Engineer: The target is the bacterial ribosomal silencing factor RsfS: MTDKLTLTPLERALQCARFALDKKALDVKVLEIGRISSIADYLVLATGRSDKQAQAIADSVKKGLKKYGKVIDMEGLREGNWIVIDYGDVIVHIFREELRSYYDLDGLWSAAGQVAIPAEYLWEGKEGGGE

The starting nanobody, numbered sequentially along its chain, is: QVQLQESGGGLVQAGGSLRLSCAASGSIFGDNIAGWYRQAPGKEREFVAAILSDGSLNYADSVKGRFTISRDNAKNTVYLQMNSLKPEDTAVYYCAVLVDVRKPKVYWGQGTQVTVSS

A model of the two together, with the target as the first chain:
Amino acid sequence: MTDKLTLTPLERALQCARFALDKKALDVKVLEIGRISSIADYLVLATGRSDKQAQAIADSVKKGLKKYGKVIDMEGLREGNWIVIDYGDVIVHIFREELRSYYDLDGLWSAAGQVAIPAEYLWEGKEGGGE
Amino acid sequence: QVQLQESGGGLVQAGGSLRLSCAASGSIFGDNIAGWYRQAPGKEREFVAAILSDGSLNYADSVKGRFTISRDNAKNTVYLQMNSLKPEDTAVYYCAVLVDVRKPKVYWGQGTQVTVSS
């Protein structure tokens, strides 16, 4: 690890995904949204099985990104149903499982380009894990 | 504040067509993601189709090739053309808009009933 203090938007998105996966987040995706948003370059989607896990995922992302700068805004943490962490160029969405199923945000954004997440970040096993 | 109003639902025979419209208050479709969902009696609401601000599209597998989503930004309206309708398409159809990717909020319409008779 270097002393790098500034991340590119892509690097920030991947670190958000990594710290979400460190708390066993489900259905983690990184989407390129720069062509459809005038504000952000990437969305990071993650799911917790419960409101408490969603909160733990949010805390992990926040703590892991702390040395690179502060969160601009965070909403939904108290309820843990749909948490949004705003880093400016990267927006992190953390859902409770029931809510993500209800909204099916993968359907809404799936036409946006998807960034591959490095395999070493994954917790569900190496190959042939979960769905 | 955003308000969405669906229209165009009704009763149609299997094999028929309907076109749904979703009119929005305000200029929210330019940089937003819009979509259609449906909820059949006794079932959970499910995704049908989405259109992103750059025109990219996505469809649920159950409707691919039969349904077409489109938008008219000048009219602030999203459409769902439904062809080759089947009884299993019977549901209340809801328009949904994600206005701001930085907020945990989706705006929903009131819904329009589509009933497909066999």

Where does it sit?

Analyst: Its framework and CDR1 cover the target's helical stretch around L108 and W109. CDR2 reaches the loop bearing target R35 and I36, while CDR3 lies across strands carrying target E75, W82 and H93. All structures and outcomes here are a model's predictions, plausible but unmeasured.

Engineer: Each round builds on the best design so far, the template. What does V101L do?

Analyst: The score is essentially unchanged. This CDR3 residue hydrogen-bonds to target H93 through its backbone, which leucine can do just as valine does. The template keeps valine.

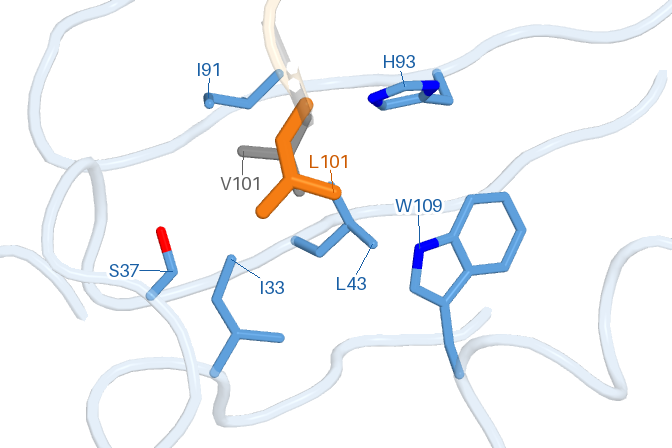
V101L near target H93 and W109, with the old side chain gray, the new one orange and target residues blue. The close-ups each come from a single predicted structure, whose polar contacts are dashed; the text goes by what most predictions agree on, which may be fewer bonds.

Engineer: And L98R, also in CDR3?

Analyst: It is strongly disfavored by the calculation. Leucine rests against target W109, whereas the arginine variant cannot be placed reliably. A charge probably suits these aromatic surroundings poorly.

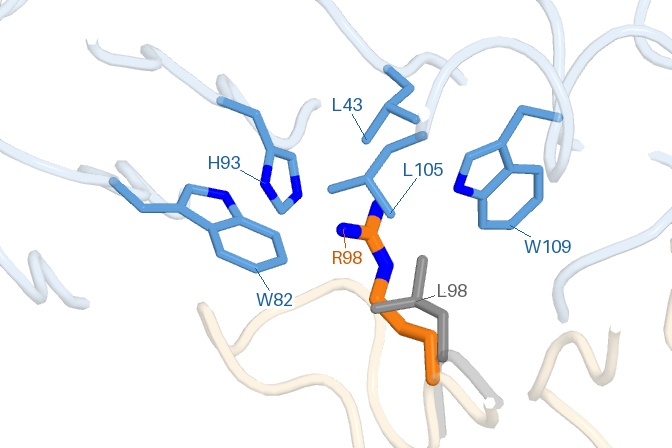
L98R with target W82, H93 and W109.

Engineer: What about K105D?

Analyst: The modelled interface deteriorates sharply. Either residue only grazes target W82, but binder K103 loses its salt bridge to target D73, and binder F47 leaves target D104, although binder V101 gains target W109. Reversing a CDR3 charge may be costly near the target's acidic strand.

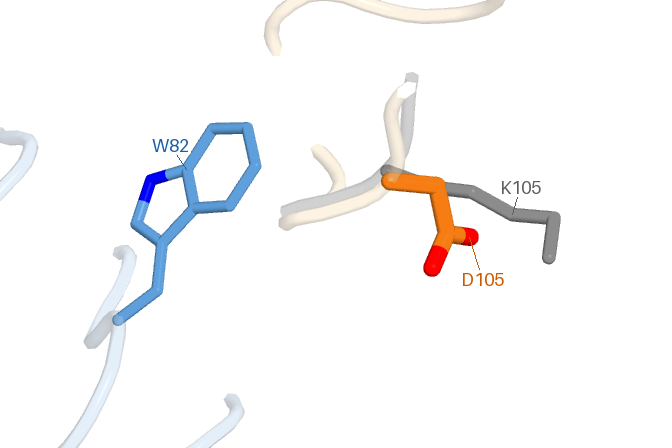
K105D beside target W82.

Engineer: How does L98E fare?

Analyst: It is inferior by the score. Glutamate stays against target W109 and adds a hydrogen bond to it, while binder F47 loses target D104. The bond may not repay the cost of drawing a carboxylate out of water.

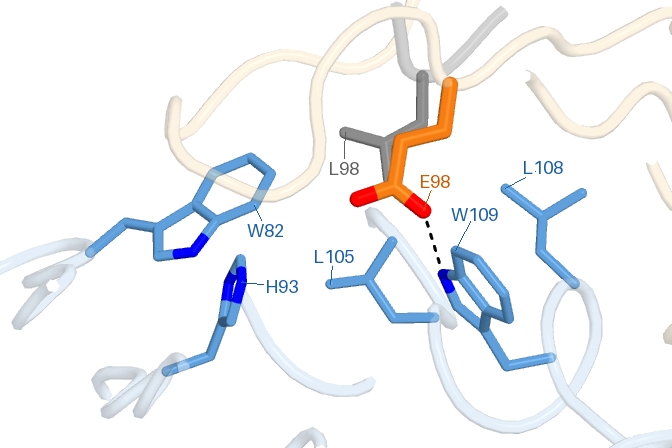
L98E with target L105, L108 and W109.

Engineer: And L98F?

Analyst: It scores about level, so leucine stays. The ring trades target W109 for W82, L105 and L108. Other contacts come and go, including a lost hydrogen bond from binder S53 to target I36, and the changes seem to cancel.

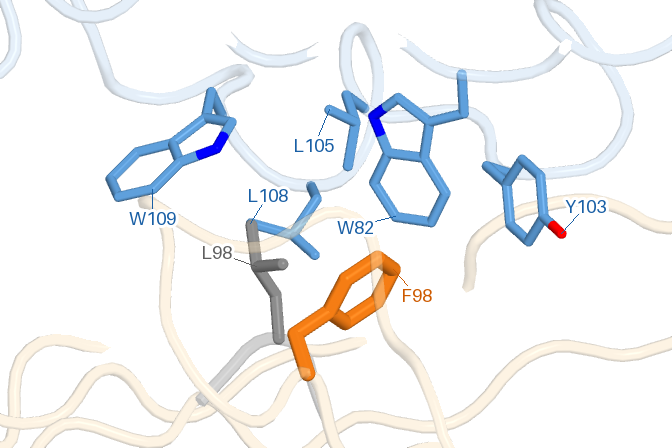
L98F with target W82, L105 and L108.

Engineer: What happens with A50V in CDR2?

Analyst: The modelled interface improves, and this becomes the template. Valine keeps alanine's contact with target L108, and its extra carbons probably fill the space better. Binder Y37 also gains a hydrogen bond to that leucine's backbone, and binder N58 settles against target S110.

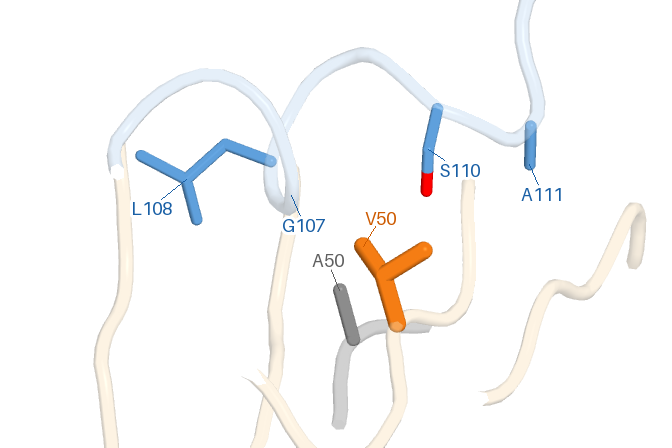
A50V near target G107 and L108.

Engineer: What does P104R do in CDR3?

Analyst: It is far inferior by the score. Proline nestles against target E75, W82 and V84, and with arginine no dependable arrangement emerges. The compact ring may supply both a close fit and the loop's shape.

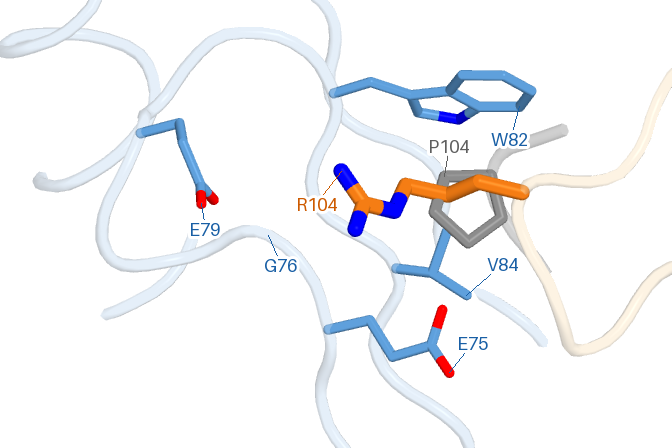
P104R with target E75, W82 and V84.

Engineer: And P104I?

Analyst: The calculation heavily disfavors it, again leaving the binder's placement uncertain. A hydrophobic side chain is apparently not enough, which suggests that proline's shape or backbone constraint matters.

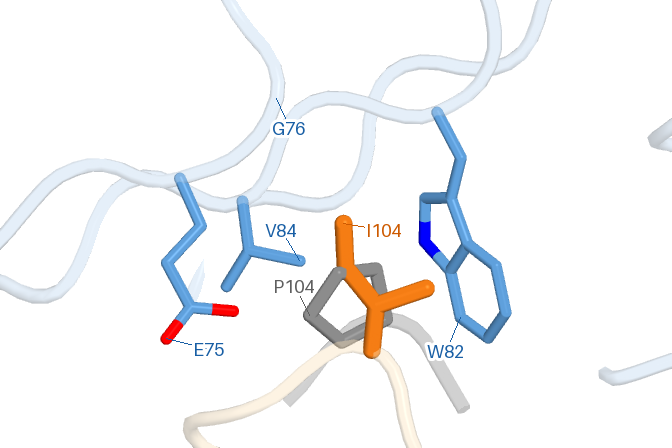
P104I with target E75, W82 and V84.

Engineer: What about the neighboring mutation K103T?

Analyst: The modelled interface deteriorates greatly. Lysine forms salt bridges with target D73 and E75, while short, neutral threonine only brushes E75. Losing that charge pairing is the likely cause.

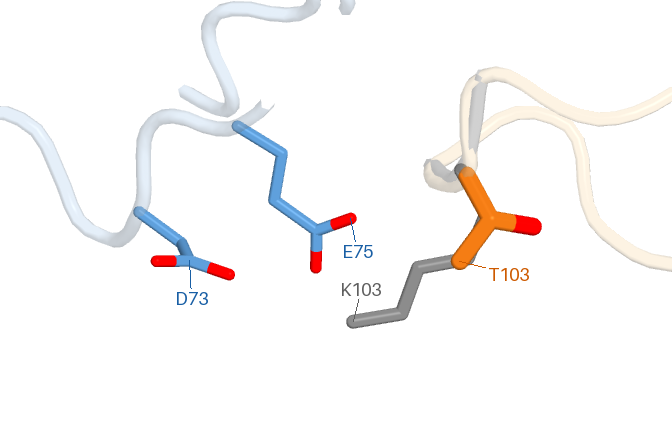
K103T beside target D73 and E75.

Engineer: How does L57R in CDR2 come out?

Analyst: It is disfavored by the calculation. Both side chains hardly reach target A111, so local contacts do not explain it. Farther off, the framework contacts rearrange, with binder Y37 switching its hydrogen bond from target L108 to D104.

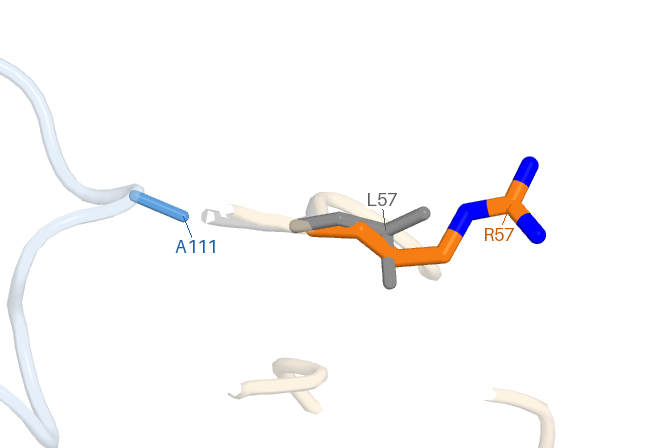
L57R beside target A111.

Engineer: And R102A in CDR3?

Analyst: By the score, it is inferior. Arginine lies along target I39, D86 and I91, but alanine reaches only I91. Binder D31 also loses contacts with target S37 and S38. Arginine's length seems useful for covering this surface.

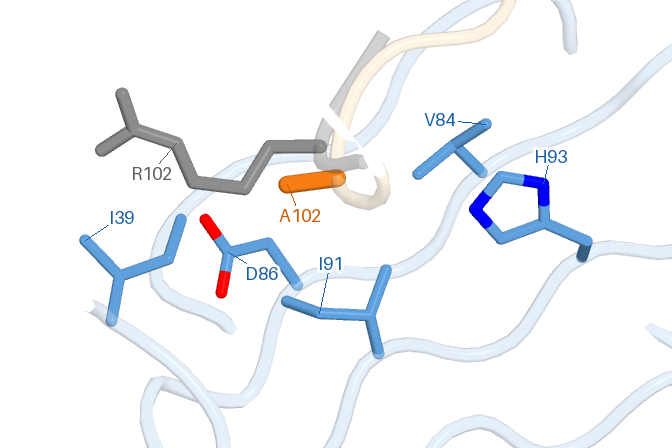
R102A with target I39, D86 and I91.

Engineer: What does the round with L98V show?

Analyst: There is no clear change in score, and the template stands. Valine gives up target W109 and just skims target L108, suggesting that leucine's hydrophobic contact contributes little.

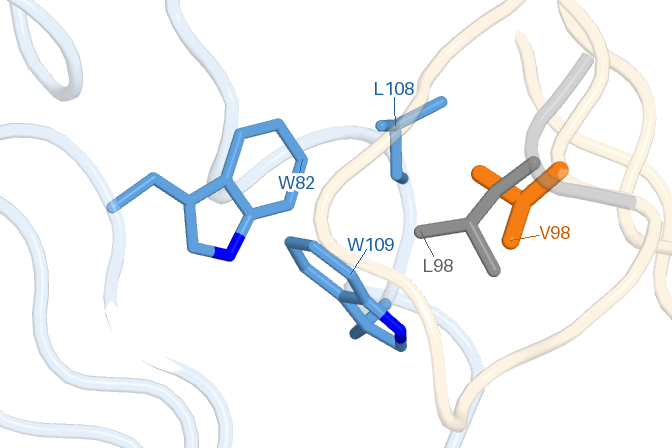
L98V with target W82, L108 and W109.

Engineer: What about D31R in CDR1?

Analyst: It is strongly disfavored by the calculation. Aspartate sits against target S37 and S38, hydrogen-bonding to the latter's backbone and side chain, whereas arginine scarcely meets S38. Binder R102 gains a salt bridge to target D86, but binder R45 and W108 lose target Y103. This serine loop probably prefers a short hydrogen-bond acceptor.

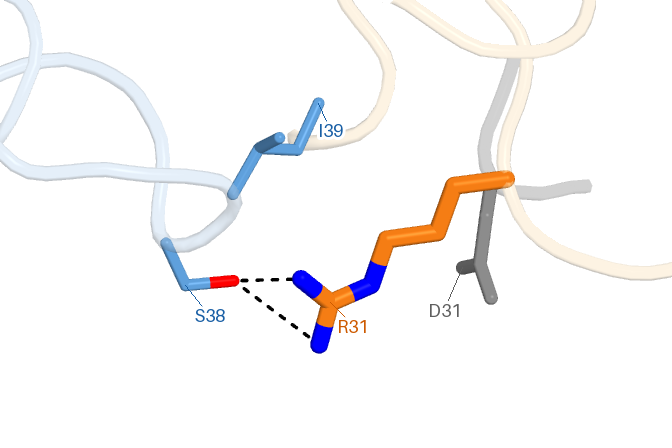
D31R near target S38 and I39, with the old binder laid onto the new pose.

Engineer: And K103P?

Analyst: It is far inferior by the score, and no trustworthy placement results. Proline removes the charge that pairs with target D73 and E75, and may also distort the loop. With the threonine result, this points to a need for lysine's charge and reach.

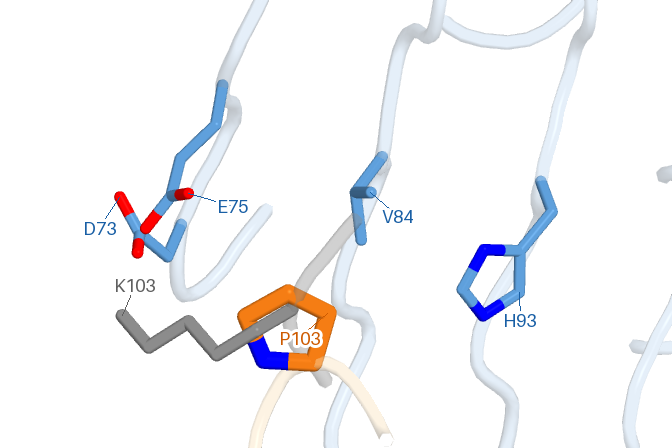
K103P with target D73 and E75.

Engineer: How does L98Q do?

Analyst: The calculation favors it, and it joins A50V in the template. Glutamine replaces leucine's nonpolar contact with target W109 by a hydrogen bond. Binder Y37 leaves target L108 to hydrogen-bond with D104, binder R45 moves from target Y103 to the backbone of Y102, and binder V106 gains target Y103. Glutamate also bonds to W109 on the earlier template, so the advantage may lie in making that bond without a charge.

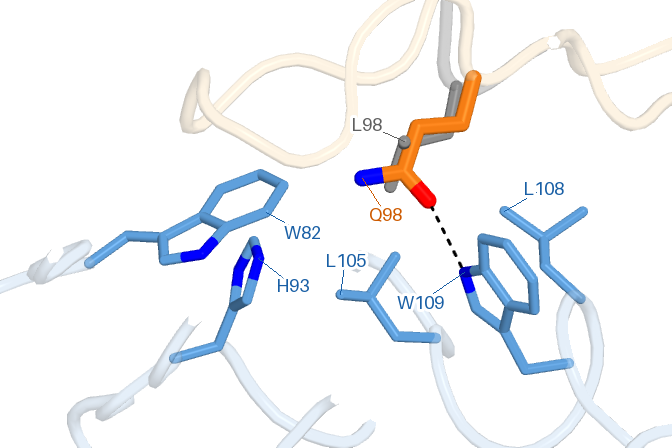
L98Q with target W82, L108 and W109.

Engineer: And D100W in CDR3?

Analyst: The modelled interface deteriorates severely. Aspartate has only a glancing contact with target I39, yet the tryptophan variant has no reliable fit. The contacts leave this unexplained, though the bulky ring might crowd the loop.

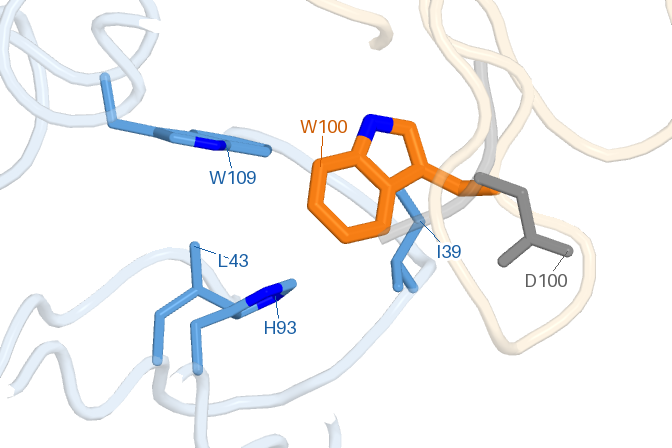
D100W with target I39, H93 and W109.

Engineer: Which design is best overall?

Analyst: The one carrying A50V and L98Q, which is far superior to the start by the score and has a confidently predicted interface: QVQLQESGGGLVQAGGSLRLSCAASGSIFGDNIAGWYRQAPGKEREFVAVILSDGSLNYADSVKGRFTISRDNAKNTVYLQMNSLKPEDTAVYYCAVQVDVRKPKVYWGQGTQVTVSS

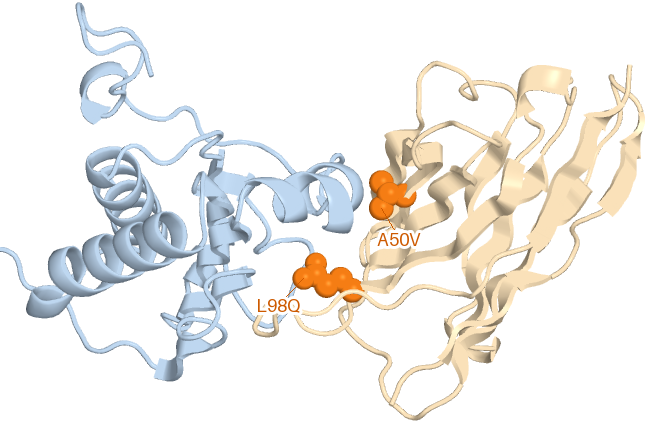
The final complex, with the target pale blue, the binder pale orange and the A50V and L98Q side chains as orange spheres.

Engineer: So what does this target want from a binder?

Analyst: Around target L108 and W109, the predictions favor hydrophobic cover from binder I33 and V50, with a neutral hydrogen-bonding glutamine at 98. Along the strands, they favor a long side chain at binder 102, lysine at 103 facing target E75, and proline at 104 against target W82 and V84. At the target's loop, they favor binder D31 bonding to S38. Binder D54 also pairs with target R35, though no mutation tests it.

On the binder, the predictions argue against a charge at 98, charge reversal at 31 or 105, arginine at 57, tryptophan at 100, and giving up R102, K103 or P104.